Design review of a minibinder against Lactococcus SecB

The binder covers a stretch of β-sheet on preprotein translocase subunit SecB from Lactococcus. The middle of this surface is largely hydrophobic, with acidic and basic side chains around its edges.

Target sequence: MATLKFKNYFIESFSFRENNNFDIESENLDVDFNPKAVVNIIEDADMAAVLLSCTLGDESKIDCPFTGEVSLTGIFEIEYDKSDNEDVKLANDFLSQNSITILFPYLRSFIADMTLRTNKFPAFILQPFNVVEMVKDKDSVTVRRLKK

Starting binder, 80 residues: SEDMTAGELAKALVKRFEEVVDEDEIEEFVELANRLKAALKALLEDAEEEGDEEDAEIIRFMMRVAGGMIMQVERRRRRQ

This is the structural model for those sequences.
Amino acid sequence: MATLKFKNYFIESFSFRENNNFDIESENLDVDFNPKAVVNIIEDADMAAVLLSCTLGDESKIDCPFTGEVSLTGIFEIEYDKSDNEDVKLANDFLSQNSITILFPYLRSFIADMTLRTNKFPAFILQPFNVVEMVKDKDSVTVRRLKK
Amino acid sequence: SEDMTAGELAKALVKRFEEVVDEDEIEEFVELANRLKAALKALLEDAEEEGDEEDAEIIRFMMRVAGGMIMQVERRRRRQ
Repeated sequence: MATLKFKNYFIESFSFRENNNFDIESENLDVDFNPKAVVNIIEDADMAAVLLSCTLGDESKIDCPFTGEVSLTGIFEIEYDKSDNEDVKLANDFLSQNSITILFPYLRSFIADMTLRTNKFPAFILQPFNVVEMVKDKDSVTVRRLKK
Repeated sequence: SEDMTAGELAKALVKRFEEVVDEDEIEEFVELANRLKAALKALLEDAEEEGDEEDAEIIRFMMRVAGGMIMQVERRRRRQ
């Protein structure tokens, strides 16, 4: 039976920039959130590295106060029976769903801290995001395997 | 020549990663991780010669991951 173990994570990159087109008199702020995940499976190592990233905001919008980007990597141990199709499916589900669910709070917390640290903008707190909804978008999660 | 593949090196690292604490363990982990980076560099050169850009991208990413693991393990010295 497939098992997934979270080992740790780290931030790859991040950026923040005020939007010069922002209208300070805007009553409703709109910061788009566009997440993506790339799951890299290293089969000989029983390992996966999940790159969870997002962009924030749209510079062209007058009700968008800033833009940004955050990328982080989660490191996981993934053990499964590679000759058992049901176990392979379970492992893929763990890596495309559970791994992202484990990492998402770290992304949310970092974005809140990043925006708060500007000492100008309130903390931007991501709305709850359903991993199932993210994985239903076939463009949001990519799975890659090294040395098939 | 080399006894362990990149996969075997990575497997050993990922199993130990969260448990490495004392100085001897850290030094051993870092040595193993540097061997992994060297093995990955050889694999990267092969992928680049063959024009396999998808594999090359994965290998470059894995080299950064190995570097990140080293940095996190070395931070544990400062917490003791």

Binder helix 1 rests V14 on target K7 and M47, while its K11 and K15 reach an acidic patch formed by target D46, E77 and E79. Binder helix 3 runs from target R144 and L146, across the hydrophobic middle, to target N8, Y9 and F10. All structures and binding outcomes here are computed predictions, not measurements.

Each round makes substitutions in the working design, the best binder so far, and is judged against it. Target residues are labelled as such, and all others belong to the binder.

1. G68L+M69F changes a glycine that only grazes target F10 and a methionine that rests on target I75. At a glance, the pair seems to hurt predicted binding badly. L68 reaches target F10 and F69 meets target N8, F10 and I75, but F17 leaves target I75 and V14 loses its backbone hydrogen bond to target K7. The combined bulk may displace helix 1. The starting sequence remains the working design.

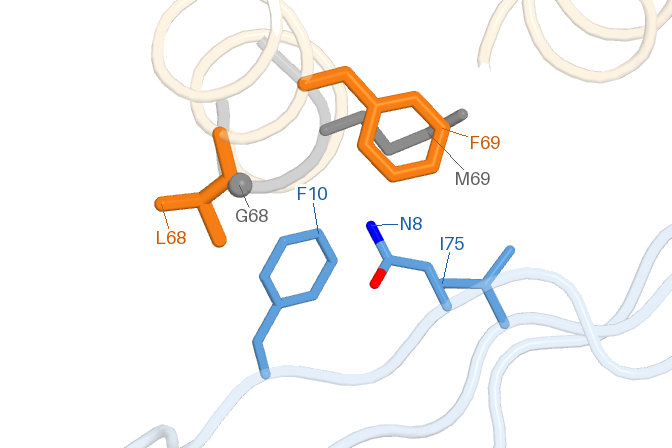
G68L+M69F beside target N8, F10 and I75, with old side chains in gray, new ones in orange and target residues in blue. Here and below, any dashes link polar atoms that lie close in one sampled model; some don't hold up in repeat predictions, and the text doesn't count them.

2. A10K+E18L replaces an alanine at the fringe of target A45 and M47, and a glutamate salt-bridged to target K5 and K7. Set against the working design, this variant is a much weaker predicted binder and is dropped. K10 hydrogen-bonds to the backbone of target K148. L18 still touches target K7 but cannot pair with its charge, and K15 loses target E79. Lost charge pairing may contribute, though the new lysine could also be responsible.

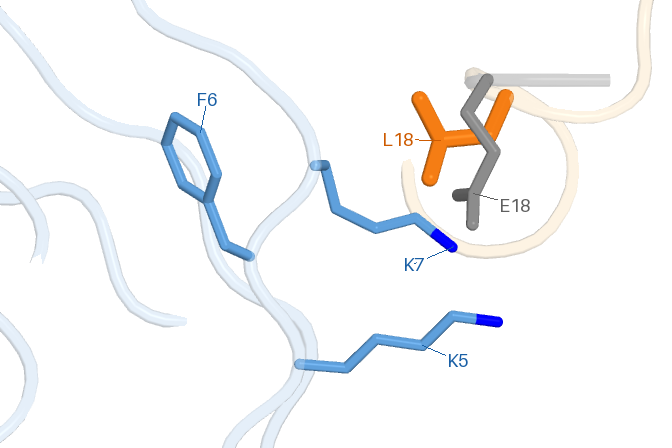
E18L with target K5, F6 and K7.

3. E18R+D55E reverses the charge facing target K5 and K7 and lengthens an aspartate lying against target L146. In effect, the pair moves predicted binding almost nowhere, and the working design stands. R18 hydrogen-bonds to the backbone of target K7, and E55 forms a salt bridge with target K148. An acid at position 18 appears dispensable, at least when these new contacts are available.

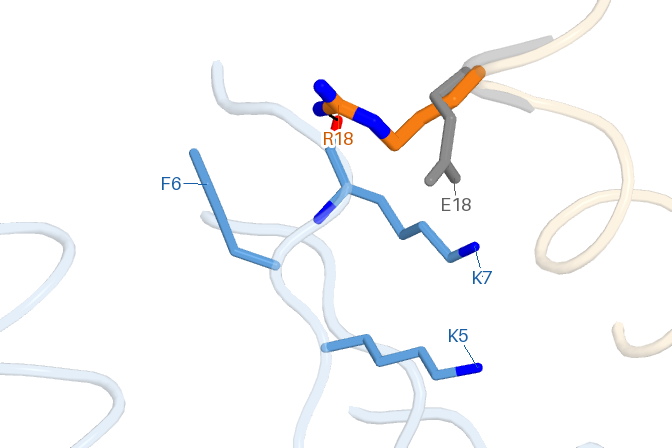
E18R with target K5, F6 and K7.

4. V14D+R76T alters the valine seated on target K7 and M47 and an arginine that just brushes target N8. What happens to modelled binding is a steep fall, so neither is kept. D14 pairs with target K7 but sits close to the like charge of target E77, and K15 loses its bridges to target E77 and E79. T76 makes no lasting contact. An acid at this snug position probably disrupts both packing and the neighbouring charge pairs.

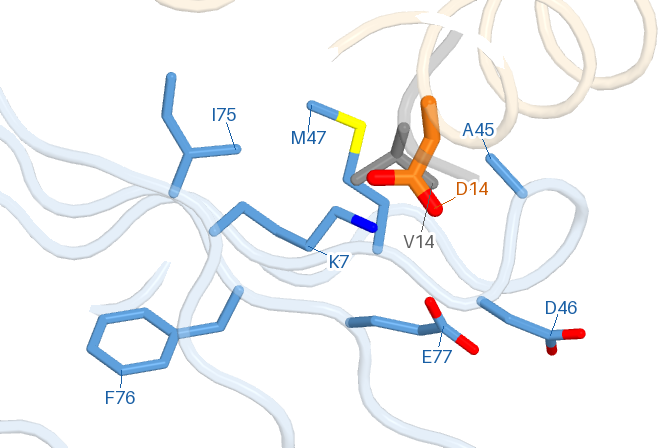
V14D among target K7, D46, M47 and E77.

5. I59N+Q72A replaces an isoleucine on target L146 and a glutamine that hydrogen-bonds to target N8 and the Y9 backbone while leaning on target F10. On a quick reading, the pair seems to damage predicted binding severely, and it is discarded. N59 and D55 both lack contact with target L146, and A72 scarcely reaches target N8. Helix 3 loses contacts at both ends of its footprint, and either loss could explain the result.

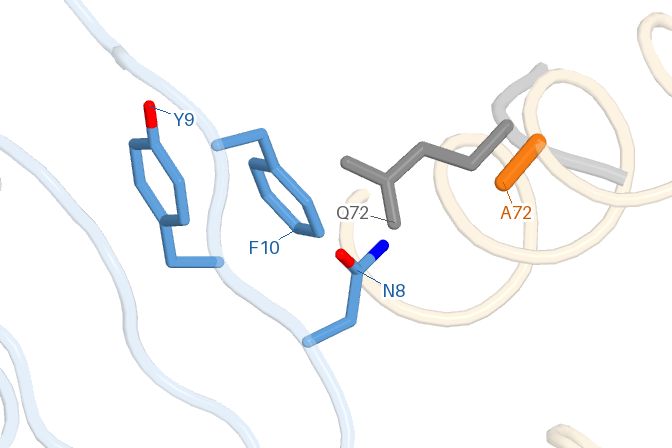
Q72A opposite target N8, Y9 and F10.

6. V14I+D55F enlarges the valine on target K7 and M47 and puts a ring in place of the aspartate on target L146. The variant is a weaker predicted binder than the working design and is set aside. I14 keeps the valine's contacts and adds target E77. F55 stays on target L146, but I59 comes off it, and Q72 leaves target F10. The larger side chains may shift the fit at their neighbours' expense.

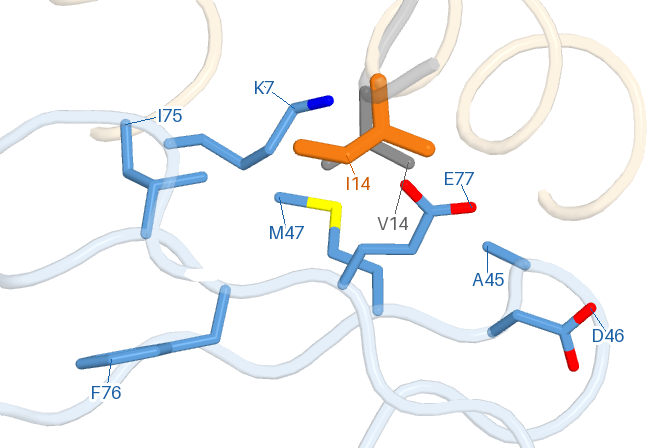
V14I among target K7, M47 and E77.

7. K15Y+I58W changes the lysine bridging target E77 and E79 and the isoleucine lying on target R144 and L146. Basically, this pushes predicted binding far downward, and the pair is rejected. Y15 only skims target K7 and E77. W58 contacts target I42 and L146, while D55 and I59 lose target L146 and E57 loses its bridge to target R144. Both the missing positive charge and the rearranged packing are plausible costs.

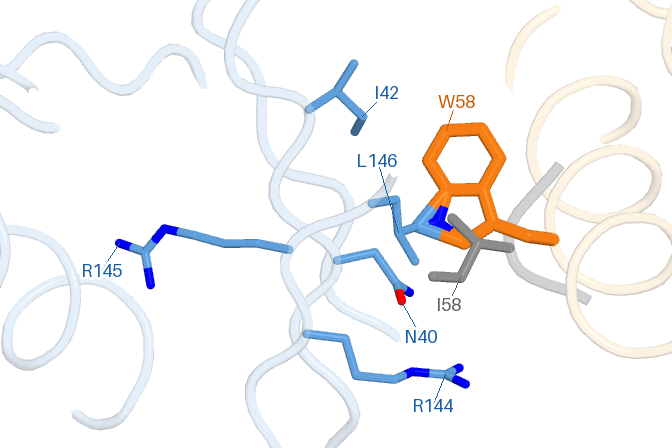
I58W near target I42, R144 and L146.

8. K37L+G68R alters a helix 2 lysine with no persistent target contact and the glycine near target F10. What binding does in the prediction is drop sharply, leaving the working design unchanged. L37 stays clear of the target. R68 lies against target F10, but F17 loses target I75, F61 loses target L51, and Q72 loses its bond to the target Y9 backbone. A long, charged side chain may fit poorly here, though an effect of L37 on the fold cannot be excluded.

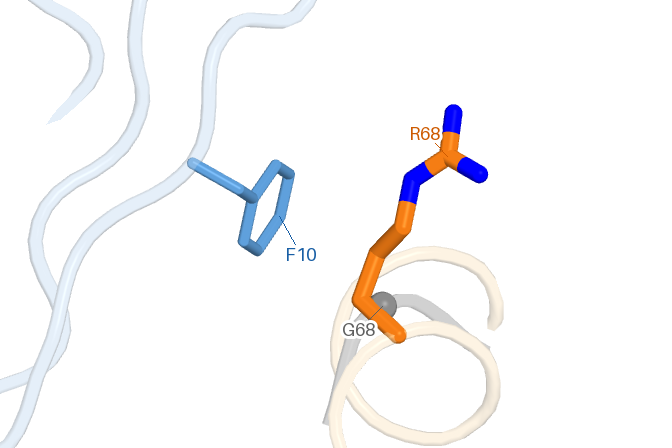
G68R beside target F10.

9. V14K+E18W replaces the valine on target K7 and M47 and the glutamate paired with target K5 and K7. In brief, the pair seems to hurt predicted binding greatly and is not kept. The binder cannot be placed reliably on the target, so no new contacts can explain the result. On chemistry alone, a lysine beside target K7 and M47 might suffer from both repulsion and burial.

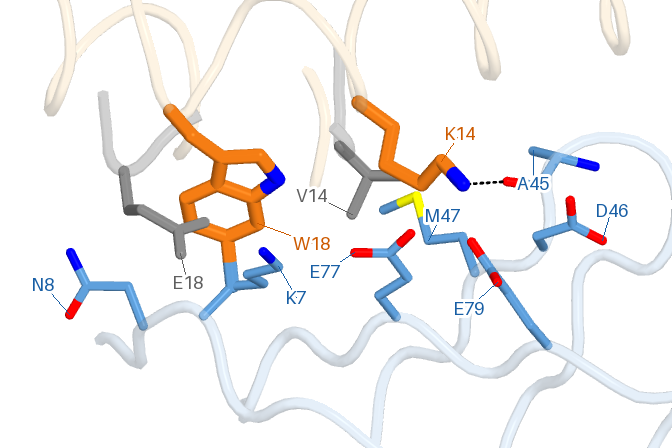
V14K+E18W with target K7, N8, M47 and E77.

10. G7A+E57D adds a methyl group to a glycine that hardly meets target D44 and A45, and shortens the glutamate bridged to target R144. Compared with the working design, this variant is a stronger predicted binder, and both substitutions carry forward. A7 settles on target D44, D57 keeps only a faint contact with target R144, and D55 gains a bridge to target K148. Alanine may help through packing and by steadying the helix, but its share is not isolated.

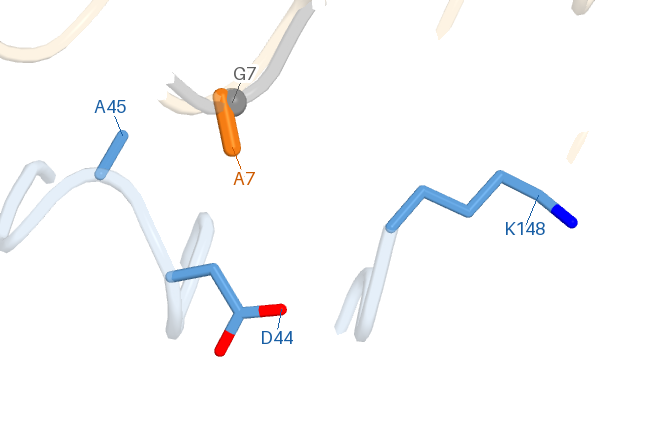
G7A near target D44, A45 and K148.

11. K15Q+I58E neutralizes the lysine facing target E77 and E79 and makes an acid of the isoleucine on target R144 and L146. In effect, the pair drives modelled binding steeply downward and is dropped. Q15 makes only glancing contacts. E58 forms a salt bridge with target R144, yet D55 and I59 leave target L146. The new bridge apparently cannot repay the lost charge pairing and hydrophobic packing.

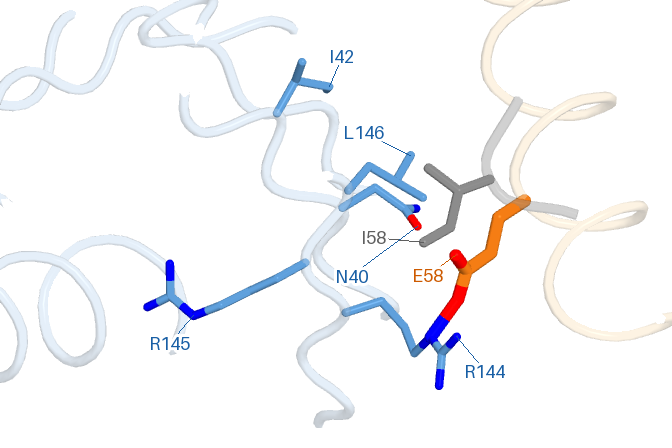
I58E near target R144, R145 and L146.

12. F17N+I58K replaces a phenylalanine by target N8 and I75 and the isoleucine on target R144 and L146. What happens to predicted binding is that it falls a long way, so neither is retained. N17 hardly reaches the target. K58 hydrogen-bonds to the backbone of target R145 but gives up target L146, as does D55. Removing hydrophobic contact from both helices is the likely cost.

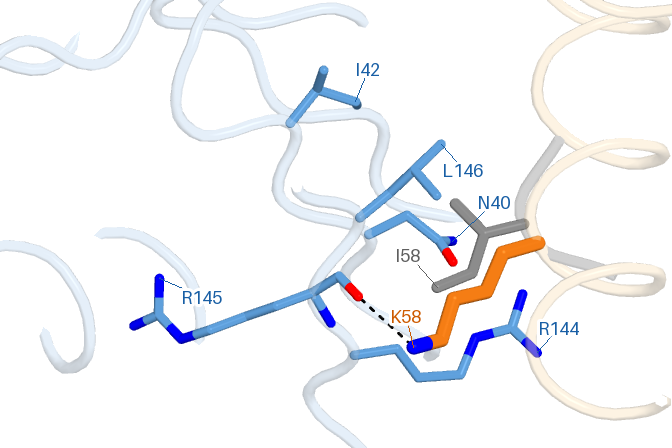
I58K near target R144, R145 and L146.

13. A7Q+M62Y changes the alanine on target D44 and a methionine on target I42 and M47. At a glance, the pair seems neutral for predicted binding, and the working design stays. Q7 hydrogen-bonds to the backbone of target K148. Y62 keeps the methionine's partners and bonds to the backbones of target N40 and A49. The bridge to target K148 passes from D55 to E50. The added hydrogen bonds may only repay the cost of taking polar groups out of water.

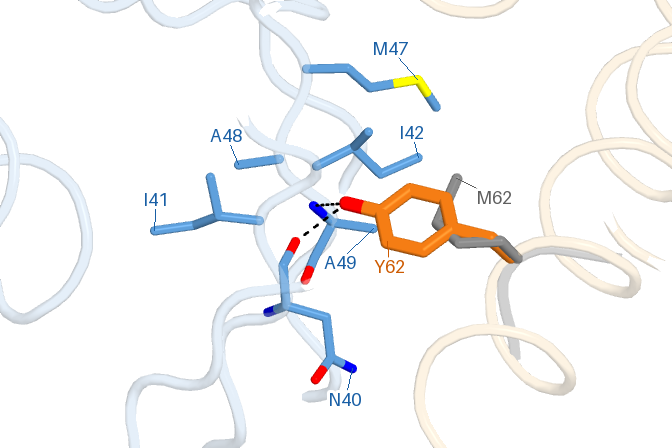
M62Y among target N40, I42, M47 and A49.

14. K11H+Q72F replaces a lysine that lies on target A45 and pairs with target D46, and the glutamine bonded to target N8 and Y9. Set against the working design, the variant is a weaker predicted binder and is discarded. H11 bonds to the backbone of target A45 but lacks the salt bridge, F72 offers only packing on target F10, and E18 loses its bridge to target K7. The rings probably replace the original polar contacts poorly.

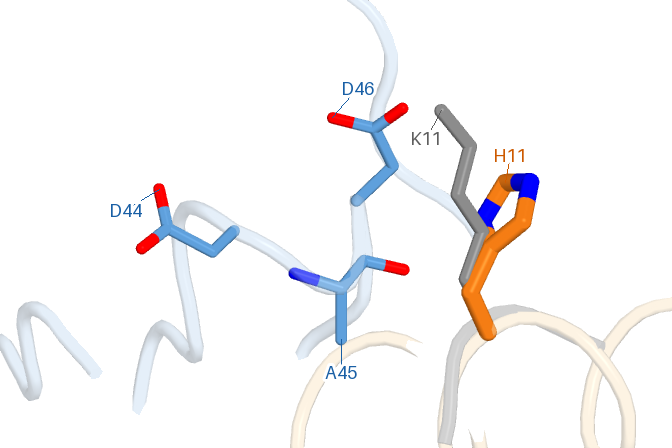
K11H beside target D44, A45 and D46.

15. K11F+M69Y alters the same lysine, paired with target D46, and the methionine on target I75. Basically, this pushes predicted binding downward, and neither is kept. F11 just brushes target A45, and Y69 moves to target N8 and F10. Meanwhile F17 loses target N8, K15 loses target E79, and V14 loses its backbone bond to target K7. As in round 1, a ring at position 69 may disturb helix 1, here compounded by the missing lysine.

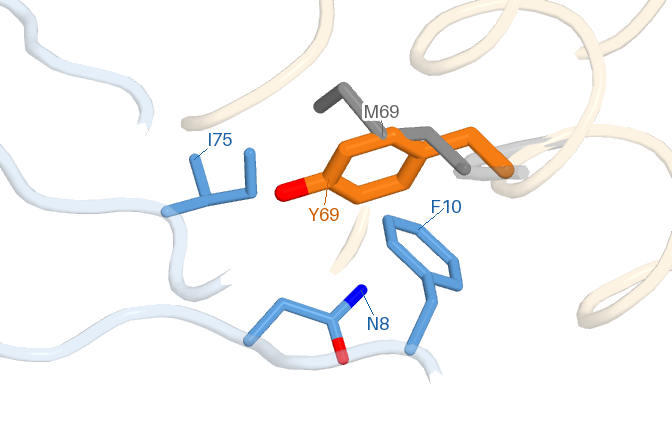
M69Y beside target N8, F10 and I75.

16. K11A+D57W trims the lysine on target A45 and D46 and enlarges the aspartate at the edge of target R144. What modelled binding does is go down, so the working design holds. A11 still touches target A45, and W57 lies against target V38 and R144. With no contacts changing elsewhere, the lost bridge to target D46 is the simplest explanation, and it is common to all three replacements of K11.

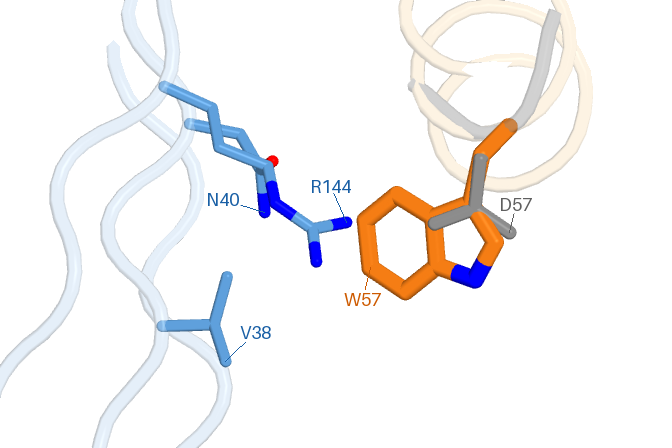
D57W near target V38, N40 and R144.

17. K15R+F61S changes the lysine paired with target E77 and E79 and a phenylalanine covering target N40, A49, L51 and T73. On a quick reading, the pair seems to help predicted binding, and both substitutions join the working design. R15 bridges target D46 as well as E77 and E79. S61 hardly touches the sheet, but I58 gains target N40, R64 leans on target E12 and V65 meets target F10, while M69 and Q72 give up some packing. Arginine's broad charged group may suit the acidic patch, and losing the ring may let helix 3 resettle; the two effects cannot be separated.

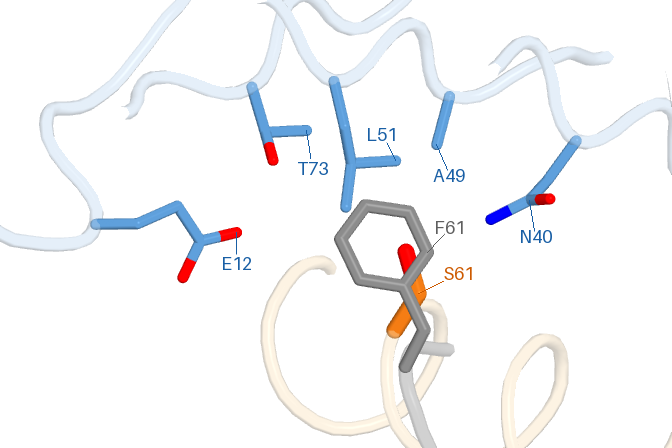
F61S opposite target E12, N40, A49, L51 and T73.

18. A10M+G68H enlarges two residues with marginal contacts, the alanine near target A45 and M47 and the glycine near target F10. The variant is predicted to bind about as well as the working design and is not adopted. M10 rests on target A45 and M47, and H68 on target F10 and I75. However, V14 loses its backbone bond to target K7 and R15 loses target D46. Gains and losses seem to cancel, so both positions can evidently accept some bulk in this background.

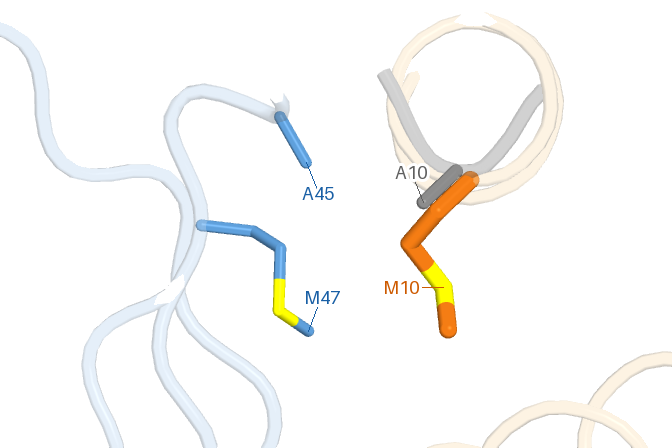
A10M beside target A45 and M47.

19. A7E+V65L replaces the alanine on target D44 and the valine on target F10 and I75. In short, the pair sends predicted binding downward and is dropped. E7 stays against target D44, while L65 keeps target I75 and trades target F10 for M47 and A49. Adjacent acids or the redirected leucine could be responsible, but the contacts do not settle it.

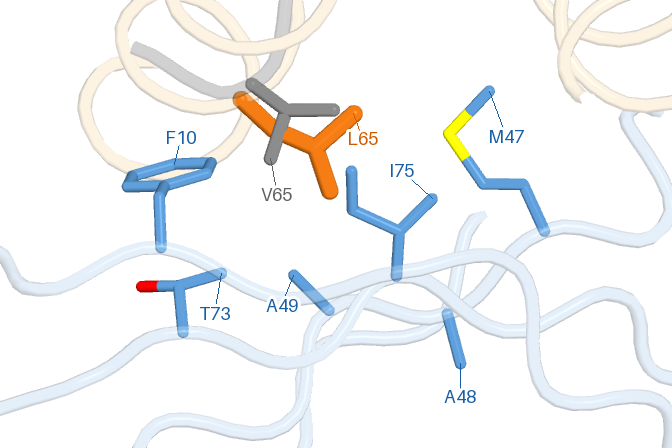
V65L among target F10, M47, A49 and I75.

The best design overall comes from round 17 and carries G7A+K15R+E57D+F61S. It is predicted to bind better than the start, and its interface is modelled with confidence.

Final sequence: SEDMTAAELAKALVRRFEEVVDEDEIEEFVELANRLKAALKALLEDAEEEGDEEDADIIRSMMRVAGGMIMQVERRRRRQ

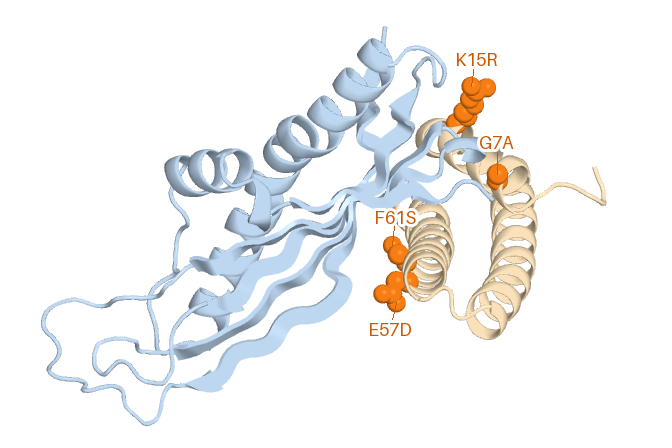
The whole final complex, with the target in pale blue, the binder in pale orange and the side chains that differ from the start as orange spheres.

Because every substitution comes paired with another, preferences at single positions are inferences. On helix 1, the predictions favor positive charges facing target D46, E77 and E79, with lysine at 11 and arginine at 15. They favor a compact valine at 14 against target K7 and M47, phenylalanine at 17 by target K7 and N8, and alanine at 7 against target D44. Position 18 accepts a long polar side chain, either glutamate or arginine.

On helix 3, they favor isoleucines at 58 and 59 around target L146, flanked by D55 and D57, which pair with target K148 and R144 respectively in the final model. Methionine or tyrosine at 62 and valine at 65 cover the hydrophobic middle, R64 pairs with target E12, and Q72 supplies hydrogen bonds to target N8 and Y9. Position 61 can be small, at least alongside R15.

The predictions disfavor designs that put a charge at 14 or 58, remove the positive charge at 11 or 15, place an aromatic ring at 58 or 69, or give up the hydrogen bonds at 72. Larger side chains often win local contacts while loosening others, so added bulk is best judged across both helices.